The target is peptidyl-prolyl cis-trans isomerase C: MALAQARHILVSSEEQCIALKNEIEAGTDFGSAAKQHSSCPSGAQGGDLGEFGPGMMVPAFDKVVFSAPVGEVQGPVKTQFGYHLLEVTKRND

The starting binder is a nanobody: QLQLVESGGGLVQAGGSMRLSCAASNNIRNFIMGWHRQAPGKQRELVAKIEGDTTDYADSVKGRFTISRDNTKNTVYLQMNSLKVEDTAVYYCAARALVGDRDYWGQGTQVTVSS

Computed backbone of the complex, before any changes:
Amino acid sequence: MALAQARHILVSSEEQCIALKNEIEAGTDFGSAAKQHSSCPSGAQGGDLGEFGPGMMVPAFDKVVFSAPVGEVQGPVKTQFGYHLLEVTKRND
Amino acid sequence: QLQLVESGGGLVQAGGSMRLSCAASNNIRNFIMGWHRQAPGKQRELVAKIEGDTTDYADSVKGRFTISRDNTKNTVYLQMNSLKVEDTAVYYCAARALVGDRDYWGQGTQVTVSS
């Protein structure tokens, strides 16, 4: 059974999402950025989504989480909620 | 799969109180949790939901019902006070991930309010 842990930042603008990705890749802490910028309630916990399996998240999210390298920031990922940065923090497969 | 199991239902006199519990098989911190109910012959309706620290209630239960959760126990509660015969229904626990579009449902627990 495949399980993953991930964190994310949700913003409403693709431009903001790209700018924030660049800042994080340049050294800004992902969790701090999530607390400051994310419009999702998970932002209060650094964007942490905890553990989940395939199908618990929307398809665009699921595709990235179960294929991307652990520890690498992905995005922008477009969903019905807006634009996401996401990072798989652990995957058990 | 997220599994949800309701408990705490039963028979109660009008004006009384009852607390429902919903035990989840997974961490619920990042889920929108809710209670729905279905009375005989009626459509299932949202009663209460909790998303992060924000709660929302159906007008018919505002001031009488309180939804809460304990993330350390993976449990959601519905405290029901000042119960009315009209509150008689099967109560269902529901969940949806914050970044999800799939609903998970419990099997329901019967609440019967007698006059």
């Amino acid at each position: 059974m495949a399980l993953a842990q991930a964190r994310h930042i949700l913003v409403s603008s693709e431009e903001q999402c790209i700018a924030l990705k660049n800042e994080i890749e340049a050294g800004t802490d992902f969790g701090s950025a999530a607390k400051q910028h994310s419009s999702c309630p998970s932002g209060a916990q650094g964007g942490d989504l905890g553990e989940f399996g395939p199908g618990m998240m929307v398809p665009a999210f699921d595709k990235v989480v179960f294929s991307a390298p652990v520890g690498e920031v992905q995005g922008p990922v477009k969903t019905q909620f807006g634009y996401h940065l996401l990072e798989v923090t652990k995957r058990n497969d | 799969q997220l599994q949800l199991v309701e408990s705490g239902g039963g028979l109660v006199q009008a004006g009384g109180s009852m607390r429902l519990s919903c035990a989840a098989s997974n961490n619920i911190r990042n889920f929108i949790m809710g209670w729905h109910r279905q009375a005989p012959g009626k459509q299932r309706e949202l009663v209460a939901k909790i998303e992060g620290d924000t709660t929302d209630y159906a007008d018919s239960v505002k001031g009488r019902f309180t939804i809460s959760r304990d993330n350390t126990k993976n449990t959601v509660y519905l405290q029901m006070n000042s119960l009315k015969v009209e509150d008689t229904a099967v109560y269902y626990c529901a969940a949806r991930a914050l970044v999800g579009d799939r609903d998970y449902w419990g099997q329901g627990t019967q609440v019967t309010v007698s006059s």

The site centers on a largely hydrophobic pocket lined by target His8, Leu49, Met57, Phe61, Phe81 and His84. Around it lie the target's Cys40, a helical patch of Pro41, Ser42 and Gln45, the stretch from Asp48 to Glu51, and a loop running from Pro54 to Val58. The starting nanobody reaches in with CDR3 residues Ala97, Leu98 and Val99, while Arg29 and Asn30 of CDR1 hold the edge near target Asp48. Residues are numbered sequentially along each chain, not by an antibody scheme.

All structures and outcomes here are computed predictions, untested by experiment. Each step edits the best design so far, called the reference, and only favored variants are carried forward.

## Step 1: Asp101 and Arg102

Changing Asp101 to Ser and Arg102 to Phe in CDR3 is strongly disfavored by the calculation. In the reference, Asp101 rests against target Val58 and Arg102 grazes target Gly55. The variant has no reliable predicted placement, so contacts cannot show which edit is responsible.

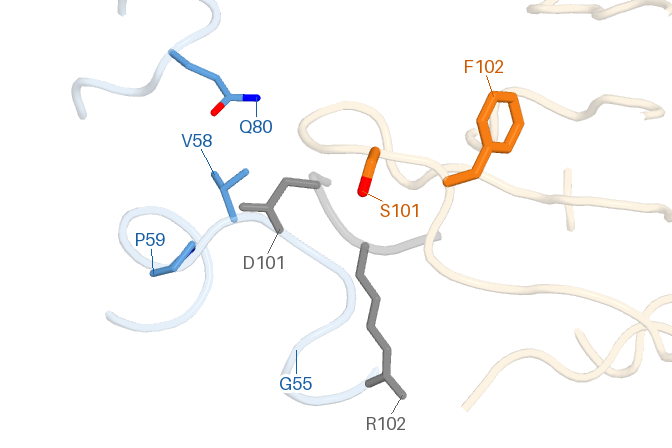
Asp101 to Ser and Arg102 to Phe, overlaid on the reference pose, with old side chains gray, new ones orange and target Gly55, Val58, Pro59 and Gln80 blue. Here and below, any dashes link polar atoms that lie close in one sampled model; only those that persist from model to model count as bonds in the text.

## Step 2: Arg29 and Arg102

Arg29 to Phe with Arg102 to Ser is expected to hurt badly. Phenylalanine cannot keep the salt bridge from Arg29 to target Asp48. That loss may explain why the pose becomes uncertain, though the lightly engaged Arg102 disappears too.

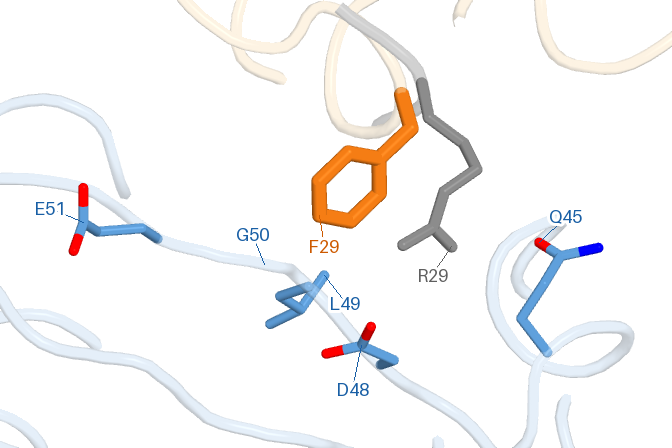
Arg29 to Phe, overlaid on the reference pose near target Gln45 and Asp48.

## Step 3: Val99

The calculation favors Val99 to Leu, which enters the reference. Valine touches target Phe61 and Phe81, while leucine also reaches His8, Leu49, Met57 and His84, keeping the backbone hydrogen bond to target Val58. The longer side chain probably fills the pocket more completely.

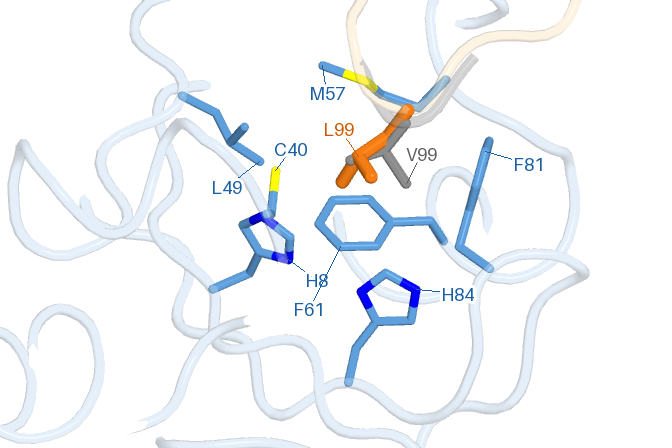
Val99 to Leu among target His8, Leu49, Met57, Phe61, Phe81 and His84.

## Step 4: Leu98 and Asp101

Leu98 to Ile with Asp101 to Tyr is disfavored. Residue 98 trades target Cys40 and Pro41 for Leu49, and the tyrosine extends beyond target Val58 to Met57 and Pro59. This broader contact may not repay the shifted packing or the lost charge.

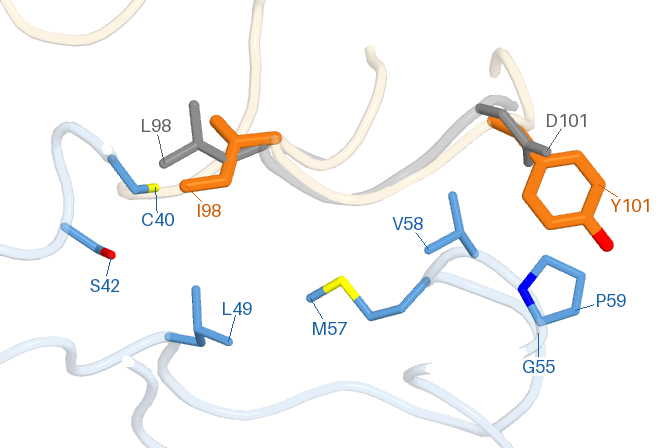
Leu98 to Ile and Asp101 to Tyr, with target Cys40, Leu49, Val58 and Pro59.

## Step 5: Gly100 and Asp101

Together, Gly100 to Ile and Asp101 to His are strongly disfavored. Gly100 skims target Met56, Met57, Val58 and Phe81, and Asp101 leans on Val58. The variant has no dependable pose, perhaps because this part of CDR3 needs glycine's small size or flexibility.

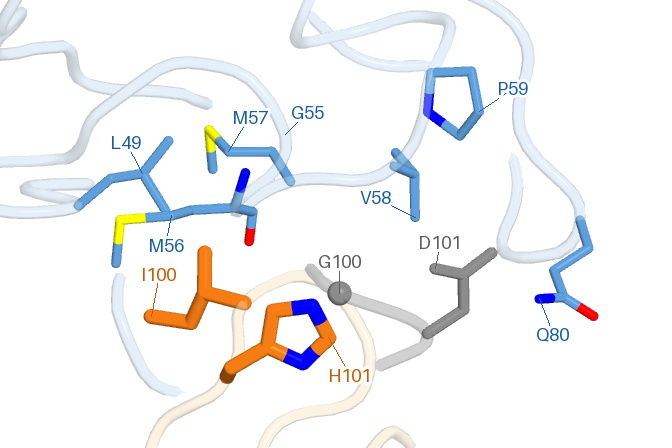
Gly100 to Ile and Asp101 to His, overlaid on the reference pose beside target Met56, Met57 and Val58.

## Step 6: Asn30 and Asp101

Asn30 to Asp plus Asp101 to Tyr is expected to hurt greatly. Asn30 hydrogen-bonds to the backbone of target Asp48 and Leu49. Aspartate lacks its donor amide and brings a negative charge near Asp48, which could contribute to the unresolved pose, as could the tyrosine.

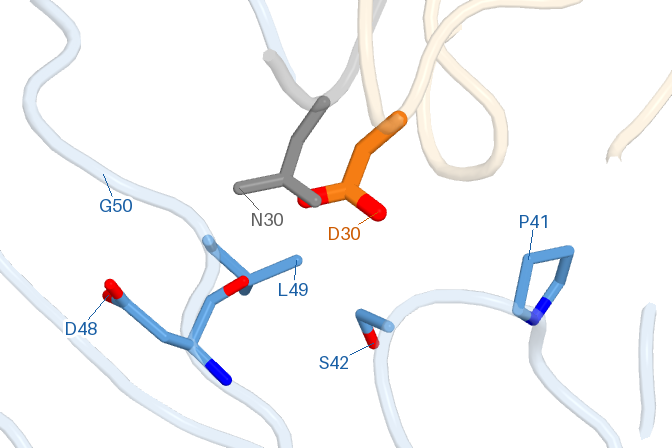
Asn30 to Asp beside target Asp48, Leu49 and Gly50.

## Step 7: Gly52 and Leu99

Gly52 to Tyr and Leu99 to Ile are expected to help as a pair, and both join the reference. Where glycine had no stable contact, the CDR2 tyrosine lies against target Pro41 and Ser42. Ile99 stays in the pocket but loses target Met57. Aromatic rings pack well on proline, making the tyrosine a plausible contributor, although the edits are not separated.

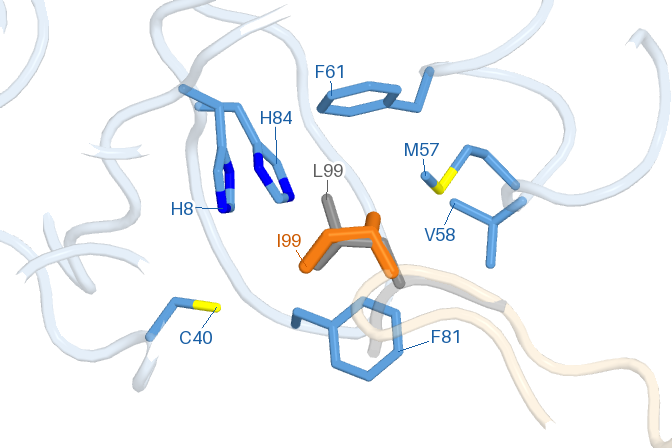
Leu99 to Ile among target His8, Met57, Phe61, Phe81 and His84.

## Step 8: Glu51 and Ala97

Changing the binder's Glu51 to Leu and Ala97 to Thr is favored, and both are kept. Leucine settles onto target Pro41, a nonpolar surface that glutamate only brushed. Threonine retains alanine's contact with target Met57, adds packing on Met56 and hydrogen-bonds to the Met56 backbone. Either edit could account for the gain.

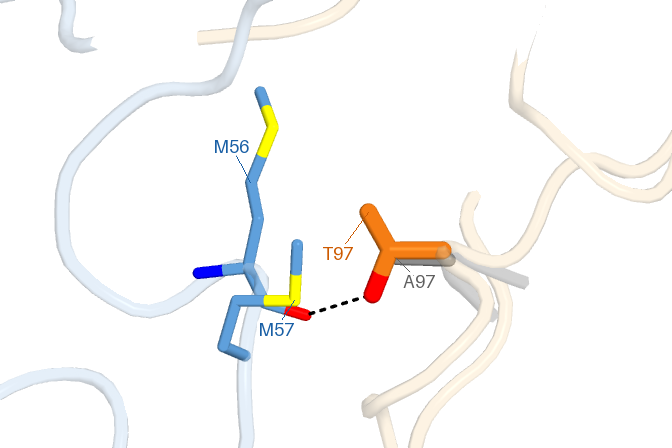
Ala97 to Thr beside target Met56 and Met57.

## Step 9: Leu98 and Tyr104

The calculation strongly disfavors Leu98 to Phe with Tyr104 to Asp. In the reference, Leu98 fits against target Cys40, Ser42 and Leu49, and Tyr104 covers target Met56. The variant cannot be placed with confidence. A rigid ring may crowd the first spot, while a carboxylate seems a poor partner for methionine.

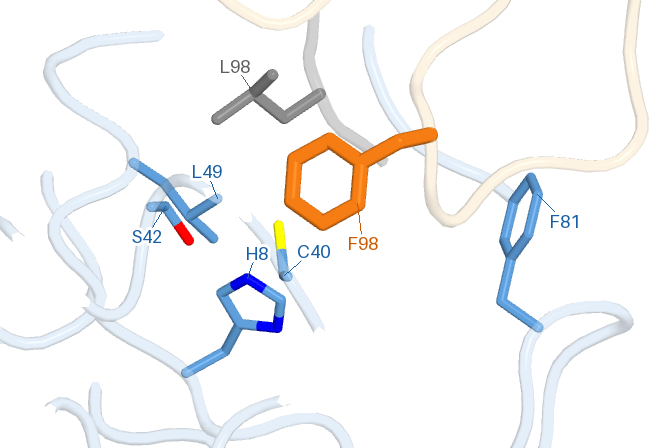
Leu98 to Phe near target Cys40, Ser42 and Leu49.

## Step 10: Asn27 and Ile99

Asn27 to Lys with Ile99 to Val is favored and becomes the reference. Either side chain at CDR1 position 27 only grazes target Glu51, though lysine could attract that acid from a distance. Valine gives up target His8 but keeps the other pocket contacts, and binder Asp101 gains a hydrogen bond to target Gln80. The contacts do not clearly explain the preference.

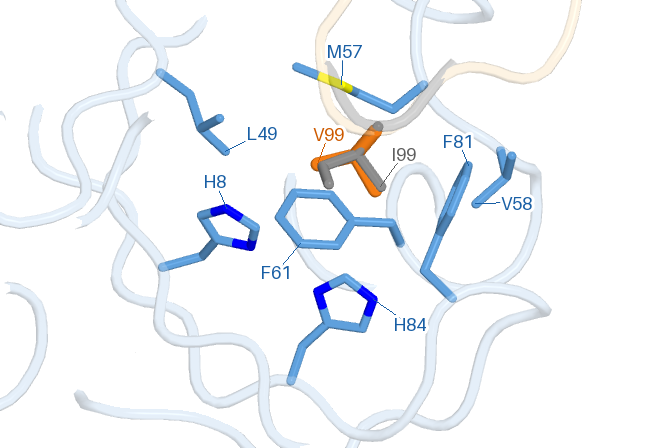
Ile99 to Val among target His8, Leu49, Phe61 and Phe81.

## Step 11: Tyr52 and Gly100

Tyr52 to Ile and Gly100 to Lys together are expected to hurt severely. The edits remove the ring lying on target Pro41, Ser42 and Gln45 and put a long, charged side chain by the hydrophobic pocket. Either might explain why no trustworthy pose emerges.

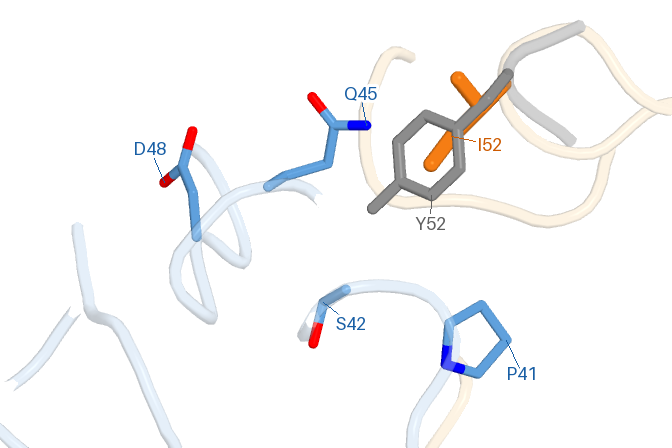
Tyr52 to Ile, overlaid on the reference pose near target Pro41, Ser42 and Gln45.

## Step 12: Tyr52

On its own, Tyr52 to Leu is disfavored. Leucine keeps target Gln45 but loses Pro41 and Ser42, and binder Tyr104 slips off target Met56. Hydrophobicity alone appears insufficient here, with a broad ring covering the helical patch better.

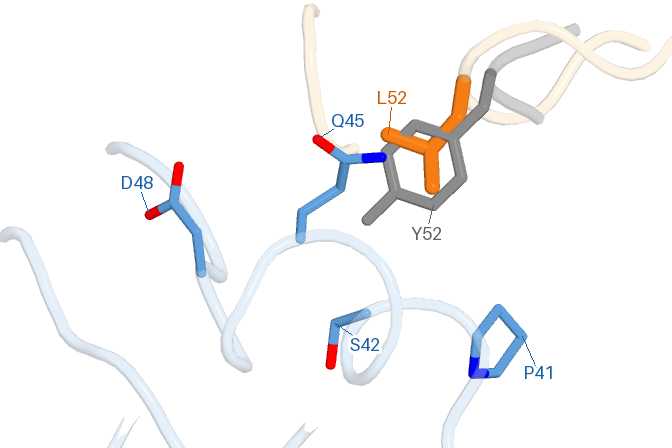
Tyr52 to Leu beside target Pro41, Ser42 and Gln45.

## Step 13: Leu98 and Val99

Combining Leu98 to Ile with Val99 to Met is strongly disfavored. Ile98 loses target Leu49 and only brushes Cys40 and Ser42. Met99 keeps the backbone hydrogen bond but exchanges target Leu49, Met57 and His84 for His8 and Cys40, and binder Asp101 loses its bond to target Gln80. Both new residues are hydrophobic, so shape is the likely problem.

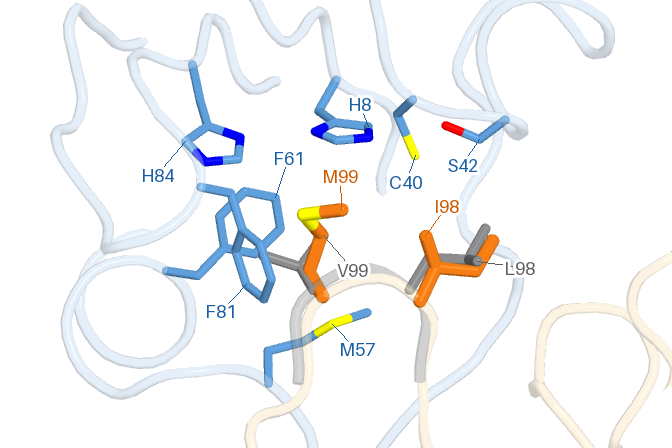
Leu98 to Ile and Val99 to Met, with target His8, Cys40, Phe61 and Phe81.

## Step 14: Leu51 and Val99

Leu51 to Trp with Val99 to Asn is expected to hurt a great deal. Tryptophan may be too bulky for leucine's place on target Pro41, and asparagine would bury a polar amide near target Phe61 and Phe81. With the pose uncertain, both explanations are tentative.

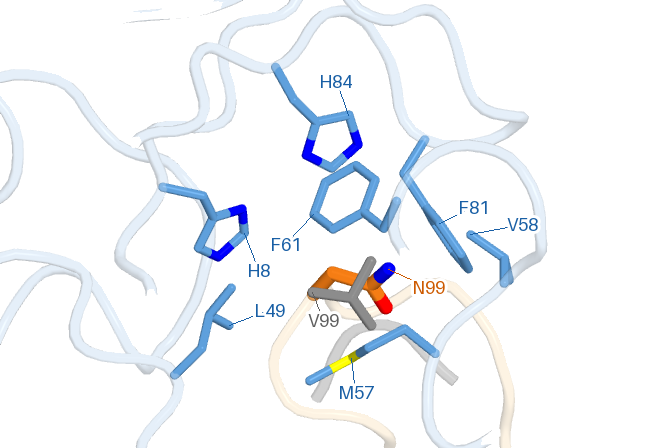
Val99 to Asn among target Leu49, Met57, Phe61 and Phe81.

## Step 15: Asn30 and Tyr104

The calculation disfavors Asn30 to Tyr paired with Tyr104 to Leu. Tyr30 hydrogen-bonds to the side chain of target Asp48, replacing asparagine's bonds to the backbone of Asp48 and Gly50. Leu104 loses both the packing on target Met56 and a hydrogen bond to the Gly55 backbone. Losses at either edge could matter.

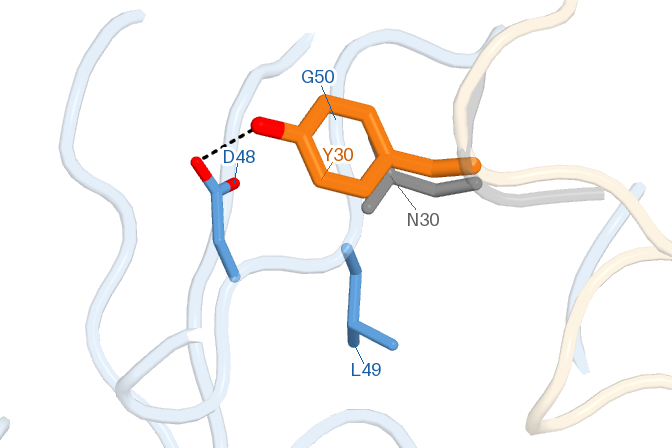
Asn30 to Tyr beside target Asp48, Leu49 and Gly50.

## Step 16: Asn30 and Leu98

Asn30 to His plus Leu98 to Ser is expected to hurt. Histidine bonds to both the backbone and side chain of target Asp48 and reaches Gln45, but drops the bond to Gly50. Serine barely reaches target Cys40 and Leu49, so the lost leucine packing may outweigh anything histidine adds.

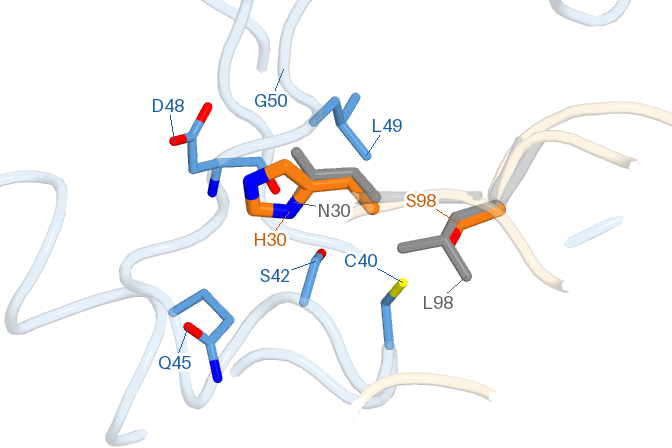
Asn30 to His and Leu98 to Ser, with target Cys40, Gln45, Asp48 and Leu49.

## Step 17: Lys27 and Tyr52

Returning Lys27 to Asn and Tyr52 to Gly is strongly disfavored. This removes both the charge near target Glu51 and the ring on the helical patch, leaving no reliable pose. Step 12 suggests the ring matters, but the lysine's share is unknown.

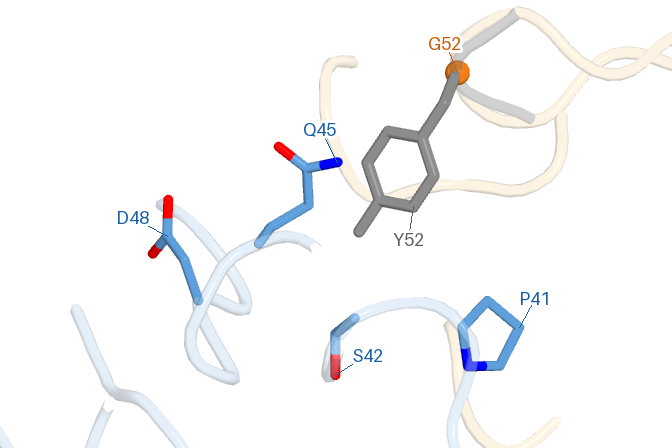
Tyr52 to Gly, overlaid on the reference pose near target Pro41, Ser42 and Gln45.

## Step 18: Lys27 and Val99

Lys27 to Asn with Val99 to Leu is disfavored by the calculation. Leucine adds target His8, but binder Asp101 loses target Gln80, and binder Tyr104 loses target Gly55 and Met56. Since leucine is favored in step 3, either its value depends on the surrounding residues or removing the lysine outweighs it.

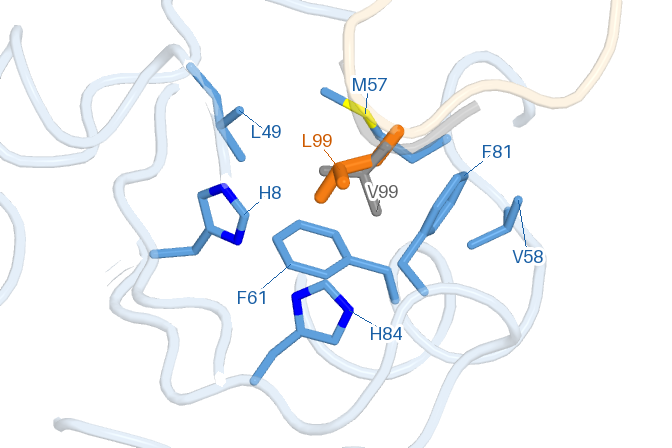
Val99 to Leu among target His8, Met57, Phe61 and Phe81.

## Step 19: Phe31

Phe31 to His in CDR1 is expected to hurt. Phenylalanine lightly touches target Glu51 and Met56, whereas histidine hydrogen-bonds to the Glu51 backbone, and binder Leu2 gains contact with target Met56. These added contacts do not explain the result.

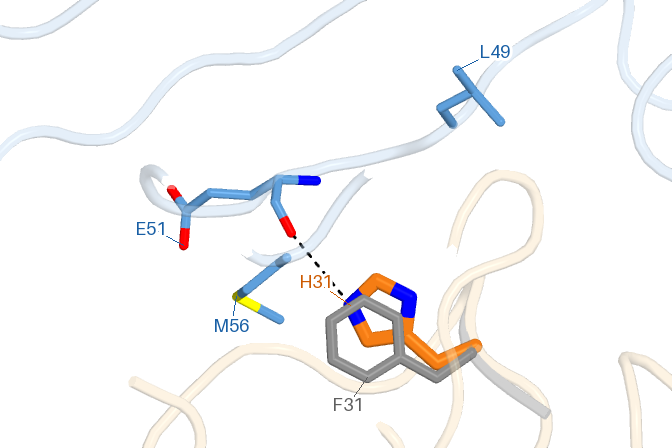
Phe31 to His near target Leu49, Glu51 and Met56.

## The final design and what the target wants

The best design overall is the reference from step 10: QLQLVESGGGLVQAGGSMRLSCAASNKIRNFIMGWHRQAPGKQRELVAKILYDTTDYADSVKGRFTISRDNTKNTVYLQMNSLKVEDTAVYYCAARTLVGDRDYWGQGTQVTVSS

The calculation strongly favors it over the start, and its predicted interface is confident. It carries Asn27 to Lys, Glu51 to Leu, Gly52 to Tyr and Ala97 to Thr, with valine back at position 99.

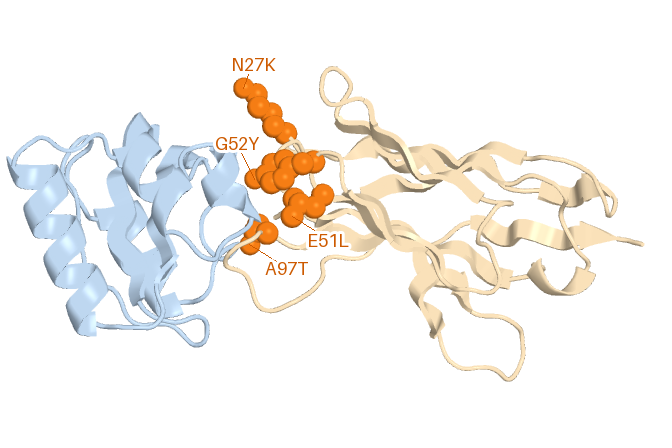
The final complex, with the target pale blue, the binder pale orange and side chains that differ from the start as orange spheres.

The predictions favor a branched hydrophobic residue at binder position 99, seated in the pocket with its backbone bonded to target Val58. Valine, leucine and isoleucine each appear in favored variants. Beside it, the preferred design has Leu98 against target Cys40 and Leu49, Thr97 bonded to the target's Met56 backbone, and glycine at 100.

Around the rim, the predictions favor an aromatic ring at binder position 52, with nonpolar Leu51 alongside on target Pro41. Binder Asn30 and Tyr104 bond to the target backbone, while Arg29 and Asp101 bond to target Gln45 and Gln80, respectively. Lys27 belongs to the favored combination, though its own role is unclear.

The clearest edits to avoid are Tyr52 to Leu and Phe31 to His, each disfavored alone. Paired edits also argue against methionine or asparagine at 99, bulk at 100, and replacing Asn30, Leu98, Asp101, Arg102 or Tyr104, without isolating any one cause. An extra contact is not enough by itself: the predictions favor designs that fit the pocket while keeping hold of its rim.